# Reshaping a nanobody against an HflX C-terminal domain-containing protein

The target is an HflX C-terminal domain-containing protein from the fish group Clupeocephala, and the sequence used here may be just one domain of it. Its binding site combines a helix, strands and loops, with several exposed nonpolar side chains.

Target sequence: SYEPSEPNSLPISALRGQGLEELKTVVEEAIVRSTGKQVLTLPVDLSSSQLSWLYKEATVQEVDVNPDEGSAVVKVIISAAAYGRYRKMFQLS

Starting nanobody (VHH): QVQLQESGGGLVQAGGSLRLSCAASGNIISRYYSGWYRQAPGKEREFVAAISKDDKTLYADSVKGRFTISRDNAKNTVYLQMNSLKPEDTAVYYCASGNLKYWGQGTQVTVSS

Folding the sequences together gives this model.
């Protein structure tokens, strides 16, 4: 489920030293939210149009093909809107 | 960037044979998964056959024993030998390579009864 998040900002004094991992996380989350894109790792069936669709509608970063199973694991940068269309098109939950 | 060109399609009587070729403009056939897909009018594109960089092969059940995928890395080319063709094999056949990133324009195969 999704919980509404408050705007996240750290005090400037906390950013100068010991808050670097917290800053990285906050900045990464803000970038994801401001771009509307997320990084997902998705299983695909090589006999389907899933992977070709992802090349067209998203940014495919890595593909790990397992030909013995007819599948691949795909790392993609994809907007929430595109991912919603992907799930609907291929009847995924 | 990389271009794939299919050839070898045509009209053939049921029971006949065709050999499709797919030539790549870049050195990708030896390095990545490549395959053949087909699309009949009014149907979705479907998987036919694939070959991995390690020469492991995979076939759709409907073509096992009749079709053979192969490649020639020196010629940067993937082949599909199609034997015992049936009218239901009629489709546009597409080559795909580079882990399915690159696709050819397709070649028509028509099998008459």
């Amino acid at each position: 489920s999704y919980e509404p998040s408050e705007p996240n900002s750290l005090p400037i004094s906390a950013l100068r030293g010991q808050g670097l991992e917290e800053l990285k996380t906050v900045v990464e989350e803000a970038i994801v939210r401001s771009t509307g894109k997320q990084v997902l790792t998705l299983p695909v069936d090589l006999s389907s149009s899933q992977l070709s669709w992802l090349y067209k509608e998203a940014t495919v970063q890595e593909v790990d093909v397992n030909p013995d199973e007819g599948s691949a694991v795909v790392k993609v940068i994809i907007s929430a809107a595109a991912y919603g269309r992907y799930r609907k098109m291929f009847q995924l939950s | 960037q990389v271009q794939l060109q299919e050839s070898g399609g045509g009209l053939v009587q049921a029971g006949g044979s065709l050999r499709l070729s797919c030539a790549a403009s870049g050195n990708i056939i030896s390095r990545y998964y490549s395959g053949w897909y087909r699309q009949a009018p009014g149907k979705e594109r479907e998987f036919v056959a694939a070959i991995s960089k390690d020469d492991k092969t995979l076939y759709a059940d409907s073509v096992k024993g009749r079709f053979t995928i192969s490649r020639d890395n020196a010629k940067n080319t993937v082949y599909l030998q199609m034997n015992s063709l049936k009218p239901e094999d009629t489709a546009v056949y597409y080559c795909a390579s580079g882990n399915l990133k690159y696709w050819g324009q397709g070649t028509q195969v028509t099998v008459s009864s």

Every structure and binding outcome here is computed, and none is measured. Numbering runs sequentially along each chain, without an antibody scheme.

At the start, the binder's CDR3 loop sets Asn99 against target strand residues Val63 and Val65, while its Leu100 and Lys101 meet Leu51 and Tyr55 on the target helix. In the framework, Tyr37 hydrogen-bonds to the backbone of target Leu46, and Phe47 and Trp103 rest on target Ser47 and Ser52. CDR1 and CDR2 both reach target Pro67, and binder Lys56 forms a salt bridge with target Asp68. Each mutant is built on, and compared with, the best design so far, called the baseline.

## Y33L in CDR1

All told, the Y33L mutant is predicted to bind far more strongly. Binder Tyr33 lies against target Leu46, Val65 and Pro67. Leucine keeps Leu46 and Val65, and elsewhere the backbone of binder Asn99 gains a hydrogen bond to target Tyr55. A smaller, wholly nonpolar side chain may suit this greasy patch and let CDR3 settle. Y33L enters the baseline.

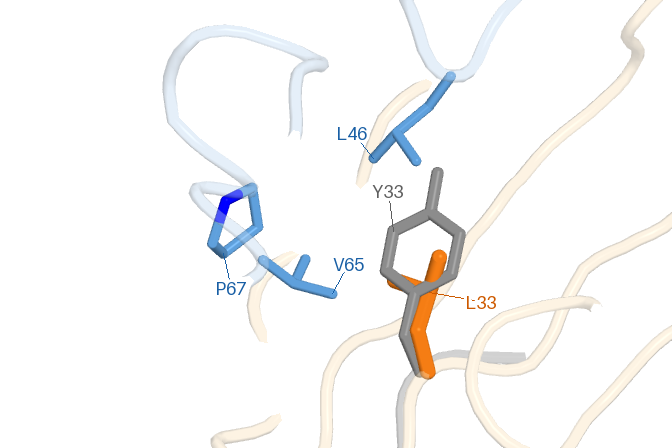
Y33L, with the old side chain in gray, the new one in orange, and target Leu46, Val65 and Pro67 in blue. The close-ups each come from a single predicted structure, whose polar contacts are dashed; only those that persist from model to model count as bonds in the text.

## N99F in CDR3

Relative to the baseline, N99F greatly weakens the predicted association. Besides its backbone bond to target Tyr55, binder Asn99 nestles against target Val63 and Val65. Phenylalanine might seem a natural partner for valines, but the mutant cannot be placed reliably on the target, perhaps because the ring does not fit. Asn99 stays.

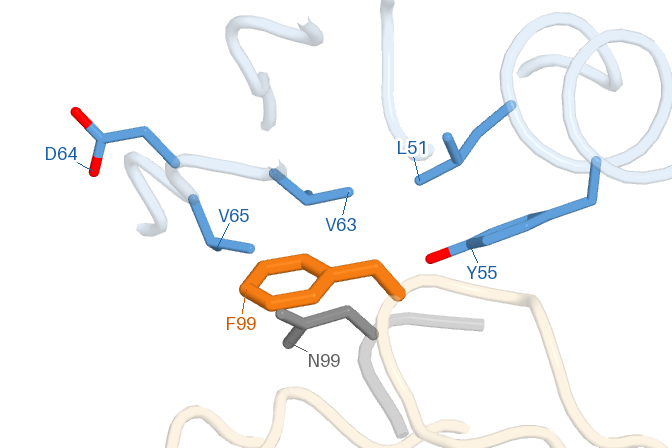
N99F overlaid on the baseline pose, with target Leu51, Tyr55, Val63, Asp64 and Val65.

## L33H in CDR1

L33H is expected to weaken binding sharply. Binder Leu33 touches target Leu46 and Val65, whereas histidine yields no trustworthy arrangement of the complex. Histidine and tyrosine both bring flat rings with polar atoms, and both fare much worse than leucine, suggesting a preference for an aliphatic side chain. Leu33 is kept.

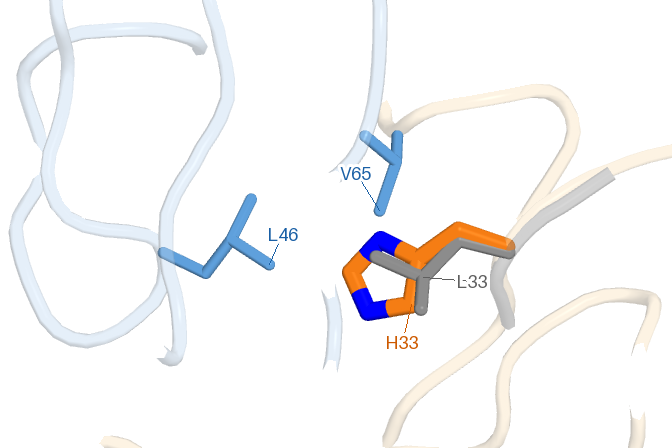
L33H overlaid on the baseline pose, beside target Leu46 and Val65.

## K101Q in CDR3

Engineered into the baseline, K101Q greatly loosens modelled binding. Glutamine leans on target Tyr55 as lysine does, and binder Leu58 even gains contact with target Gly70, so the contacts do not explain the loss. Possibly lysine's longer hydrocarbon stem covers the aromatic ring better. The replacement is dropped.

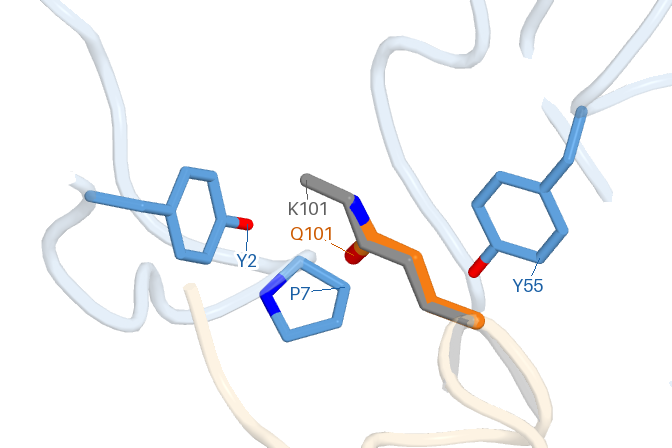
K101Q with target Tyr2, Pro7 and Tyr55, the old binder superimposed on the new pose.

## G98L in CDR3

Overall, the G98L mutant is computed to bind far more weakly. Binder Gly98 only grazes target Tyr55, and with leucine the binding mode becomes uncertain. Glycine permits backbone angles that other residues disfavor, so it may help shape the loop for its neighbors. Gly98 remains.

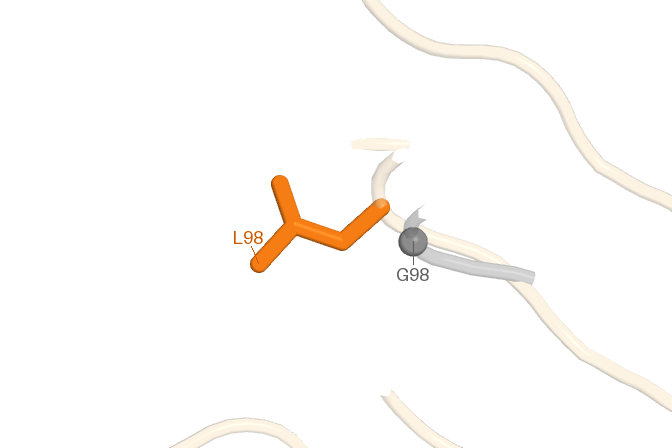
G98L, with no target residue near enough to draw.

## I29F in CDR1

Compared with the baseline, I29F weakens the predicted association by a wide margin. Neither isoleucine nor phenylalanine makes lasting contact with the target, so the interface offers no direct explanation. The ring might disturb the conformation of CDR1, which also carries Leu33. Ile29 stays.

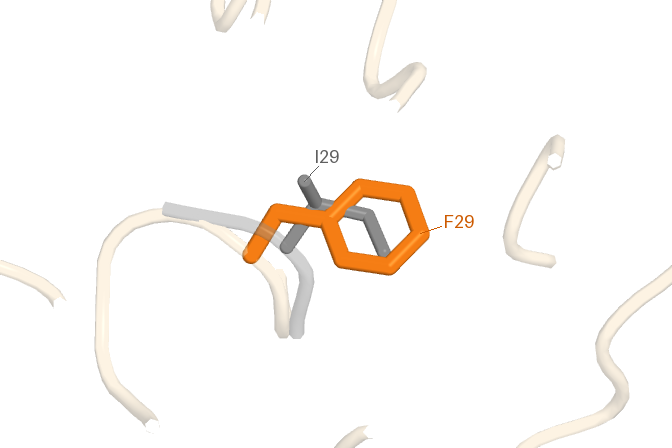
I29F, with no target residue within drawing range.

## L100E in CDR3

L100E is expected to weaken binding severely. Binder Leu100 makes a hydrophobic contact with target Leu51, while the glutamate mutant finds no dependable placement. Burying a carboxylate against leucine would strip away its water without supplying a partner, a likely cost here. The baseline keeps Leu100.

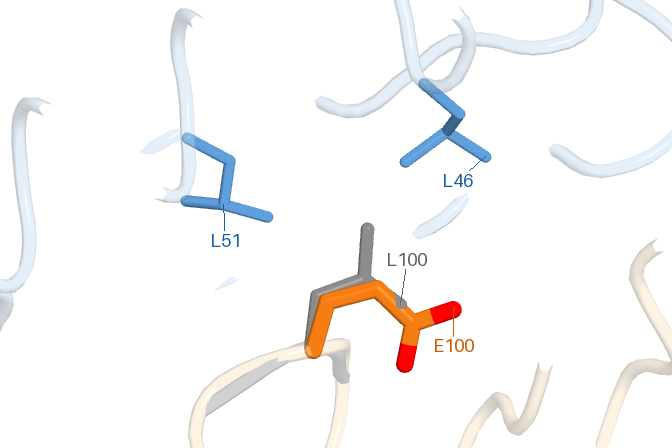
L100E overlaid on the baseline pose, near target Leu46 and Leu51.

## N99T in CDR3

Built into the baseline, N99T greatly loosens predicted binding. The contacts of binder Asn99 with target Tyr55, Val63 and Val65 give way to an unresolved interface. Threonine is polar and similar in size, so bulk alone cannot explain this position's sensitivity. Asparagine's particular shape or backbone preferences may matter, and it is retained.

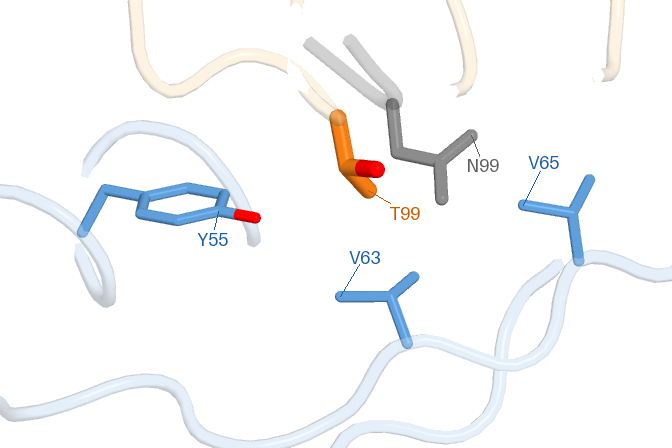
N99T with target Tyr55, Val63 and Val65.

## N99Y in CDR3

All told, the N99Y mutant is predicted to bind much more weakly. Binder Asn99 fits between target Tyr55 and the strand valines, but tyrosine gives no credible docking geometry. Its hydroxyl apparently cannot compensate for a ring like phenylalanine's. The baseline is unchanged.

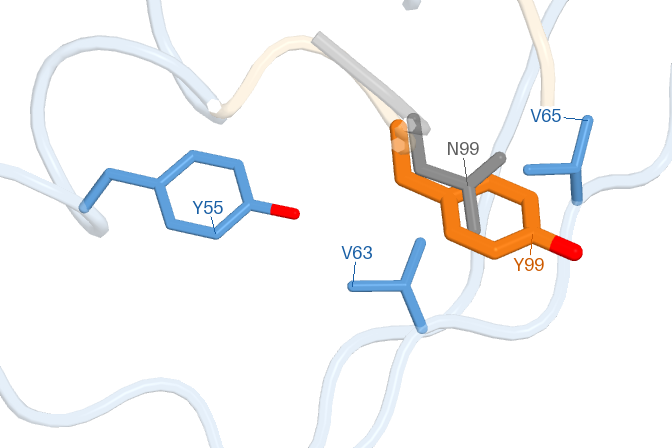
N99Y overlaid on the baseline pose, with target Tyr55, Val63 and Val65.

## L100N in CDR3

Relative to the baseline, L100N weakens the computed association. Asparagine still meets target Leu51, but the binder shifts. Its Leu33 trades target Leu46 and Val65 for Val63, its Ser52 moves from target Pro67 to Val65, and its Phe47 gains target Leu46. A polar amide is probably a poorer partner for target Leu51, and binder Leu100 stays.

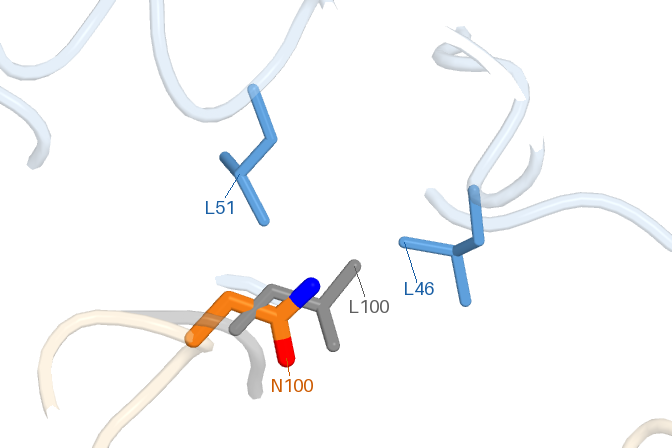
L100N beside target Leu46 and Leu51.

## K101I in CDR3

K101I is expected to improve binding. Isoleucine keeps lysine's contact with target Tyr55, and may offer the ring a better nonpolar surface than either lysine or glutamine. The binder also moves: its Leu33 leaves target Leu46 and Val65 for Val63 and Asp64, its Phe47 gains target Leu46, and its Ser52 loses target Pro67. A similar shift accompanies L100N, so movement alone is unlikely to explain the gain. K101I joins Y33L in the baseline.

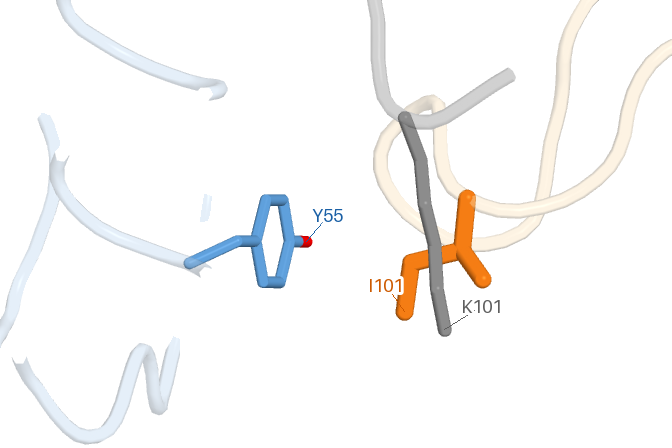
K101I beside target Tyr55.

## D54I in CDR2

Engineered into this baseline, D54I loosens predicted binding. Binder Asp54 sits near target Asp64, so removing its negative charge might seem helpful. Yet isoleucine only brushes Asp64, binder Lys56 loses the salt bridge it now makes with that residue, and binder Leu100 loses a contact with target Leu46. Aspartate may help position CDR2 despite the repulsion, and it is kept.

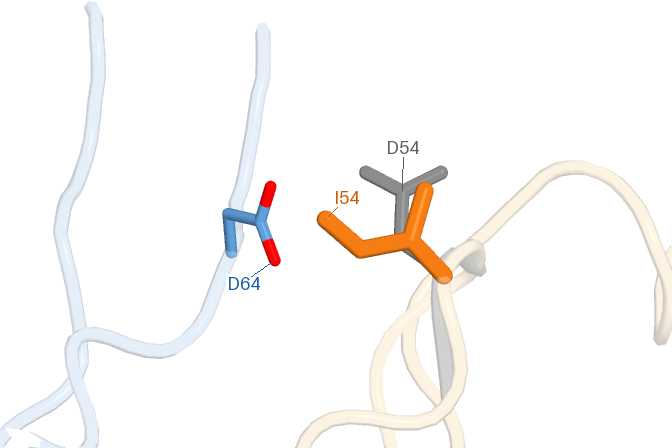
D54I near target Asp64.

## L100I in CDR3

Overall, the L100I mutant is modelled as binding far more weakly. Binder Leu100 now spans target Leu46 and Leu51, but its isomer leaves the complex poorly defined. Isoleucine branches closer to the backbone, so this position seems to need leucine's shape as well as its hydrophobicity. Leu100 remains.

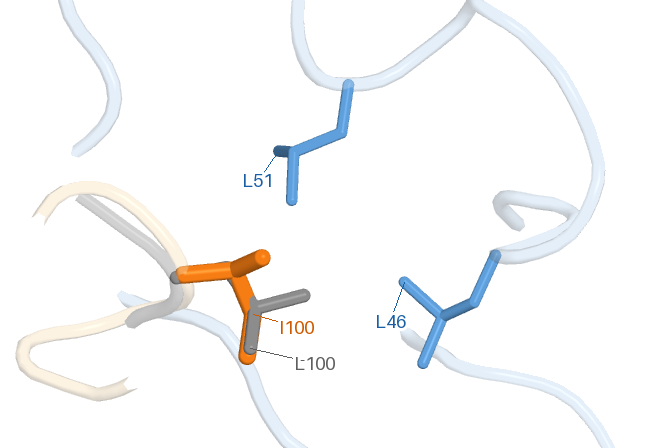
L100I overlaid on the baseline pose, with target Leu46 and Leu51.

## N99M in CDR3

Against the baseline, N99M greatly weakens the predicted association. In the shifted pose, binder Asn99 retains its backbone bond to target Tyr55 and its contact with target Val63. Methionine gives no reliable placement, suggesting that even a flexible nonpolar chain cannot reproduce this fit. Asn99 stays.

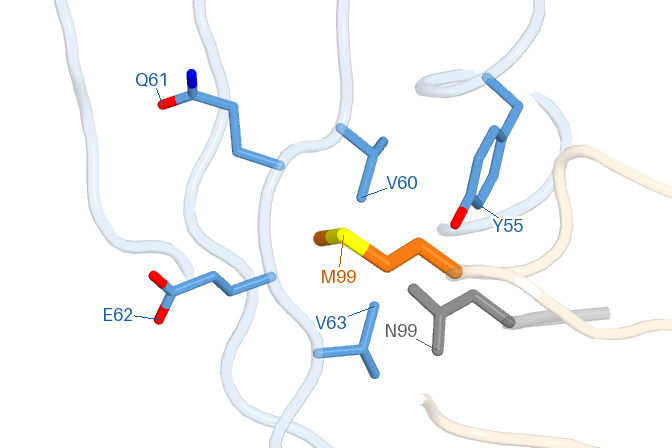
N99M with target Tyr55 and Val60 through Val63.

## N99W in CDR3

N99W is expected to weaken binding drastically. Where binder Asn99 sits against target Tyr55 and Val63, tryptophan produces no convincing complex. Its large indole probably disrupts a local geometry that smaller replacements also fail to support. It is not carried forward.

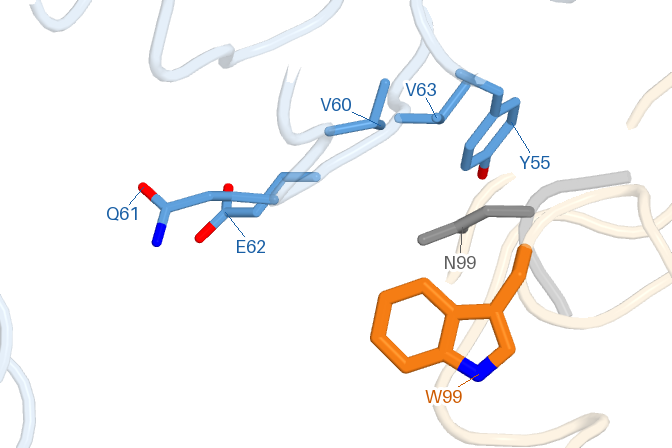
N99W overlaid on the baseline pose, with target Tyr55 and Val60 through Val63.

## S52T in CDR2

Introduced into the baseline, S52T greatly loosens computed binding. Binder Ser52 hydrogen-bonds to target Asp64 and lies close against both Asp64 and Val65. Threonine keeps a hydroxyl, yet the binder's position becomes uncertain. The added methyl may crowd the strand or turn the hydroxyl away. Ser52 is retained.

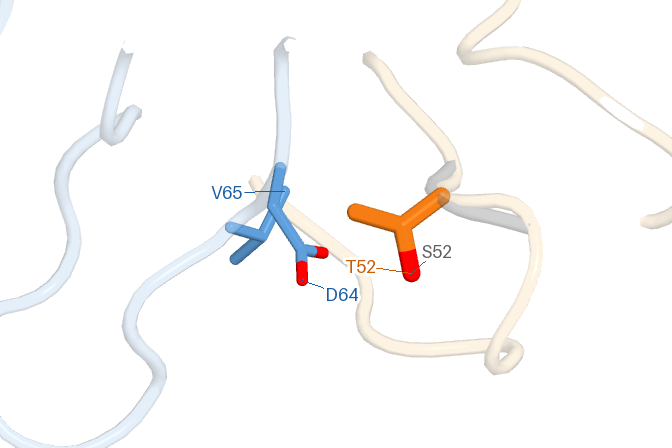
S52T overlaid on the baseline pose, beside target Asp64 and Val65.

## N99Y alongside Ile101

All told, N99Y is predicted to bind far more weakly in this background too. Binder Asn99 engages target Tyr55 and Val63, while tyrosine again leaves no interface that can be trusted. The shifted pose apparently makes this position no more tolerant, and the replacement is dropped.

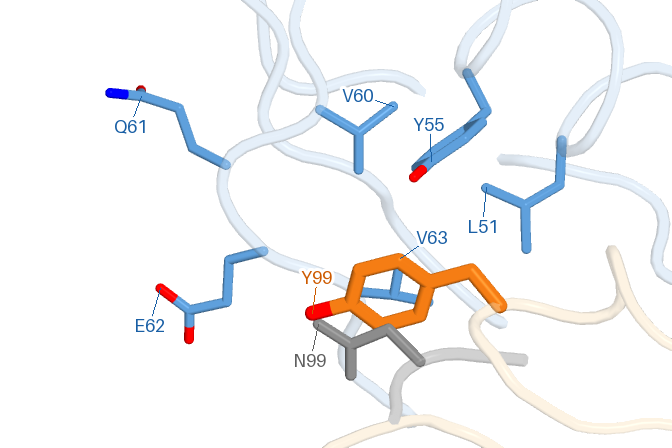
N99Y with target Leu51, Tyr55 and Val60 through Val63.

## What this target wants from a binder

The best design carries Y33L and K101I. It is predicted to bind far more strongly than the starting nanobody, although confidence in its modelled interface is only moderate.

Final sequence: QVQLQESGGGLVQAGGSLRLSCAASGNIISRYLSGWYRQAPGKEREFVAAISKDDKTLYADSVKGRFTISRDNAKNTVYLQMNSLKPEDTAVYYCASGNLIYWGQGTQVTVSS

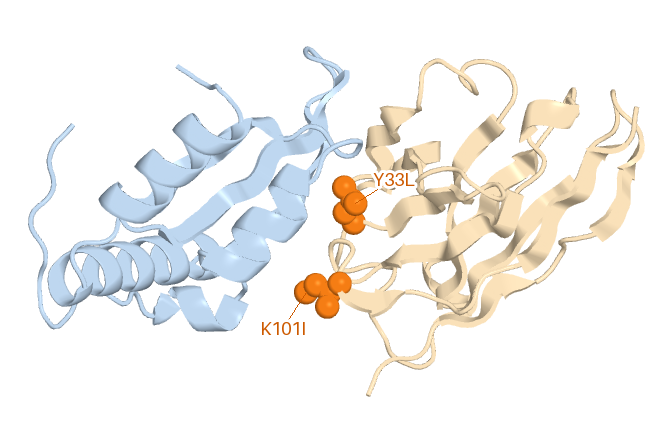
The final complex, with the target in pale blue, the binder in pale orange, and the Y33L and K101I side chains as orange spheres.

The predictions favor aliphatic side chains of specific shapes: binder Leu33 against target Val63 and Asp64, Leu100 against target Leu46 and Leu51, and Ile101 against target Tyr55. Within CDR3, they also favor glycine at 98 and asparagine at 99, whose backbone bonds to target Tyr55.

Polar contacts center on target Asp64, which takes a hydrogen bond from the binder's small Ser52 and a salt bridge from its Lys56. Binder Tyr37 and Phe47 meet the target loop around Leu46, and binder Leu58 covers target Val65, Gly70 and Ser71. No mutant directly tests binder positions 37, 47, 56 or 58.

On the binder, the predictions disfavor polar rings at 33, polar or charged residues at 100, glutamine at 101, added bulk at 29 or 98, and every replacement tried at 99. They also argue against assuming that conservative changes such as L100I and S52T are safe, or that removing an apparent repulsion, as in D54I, must help.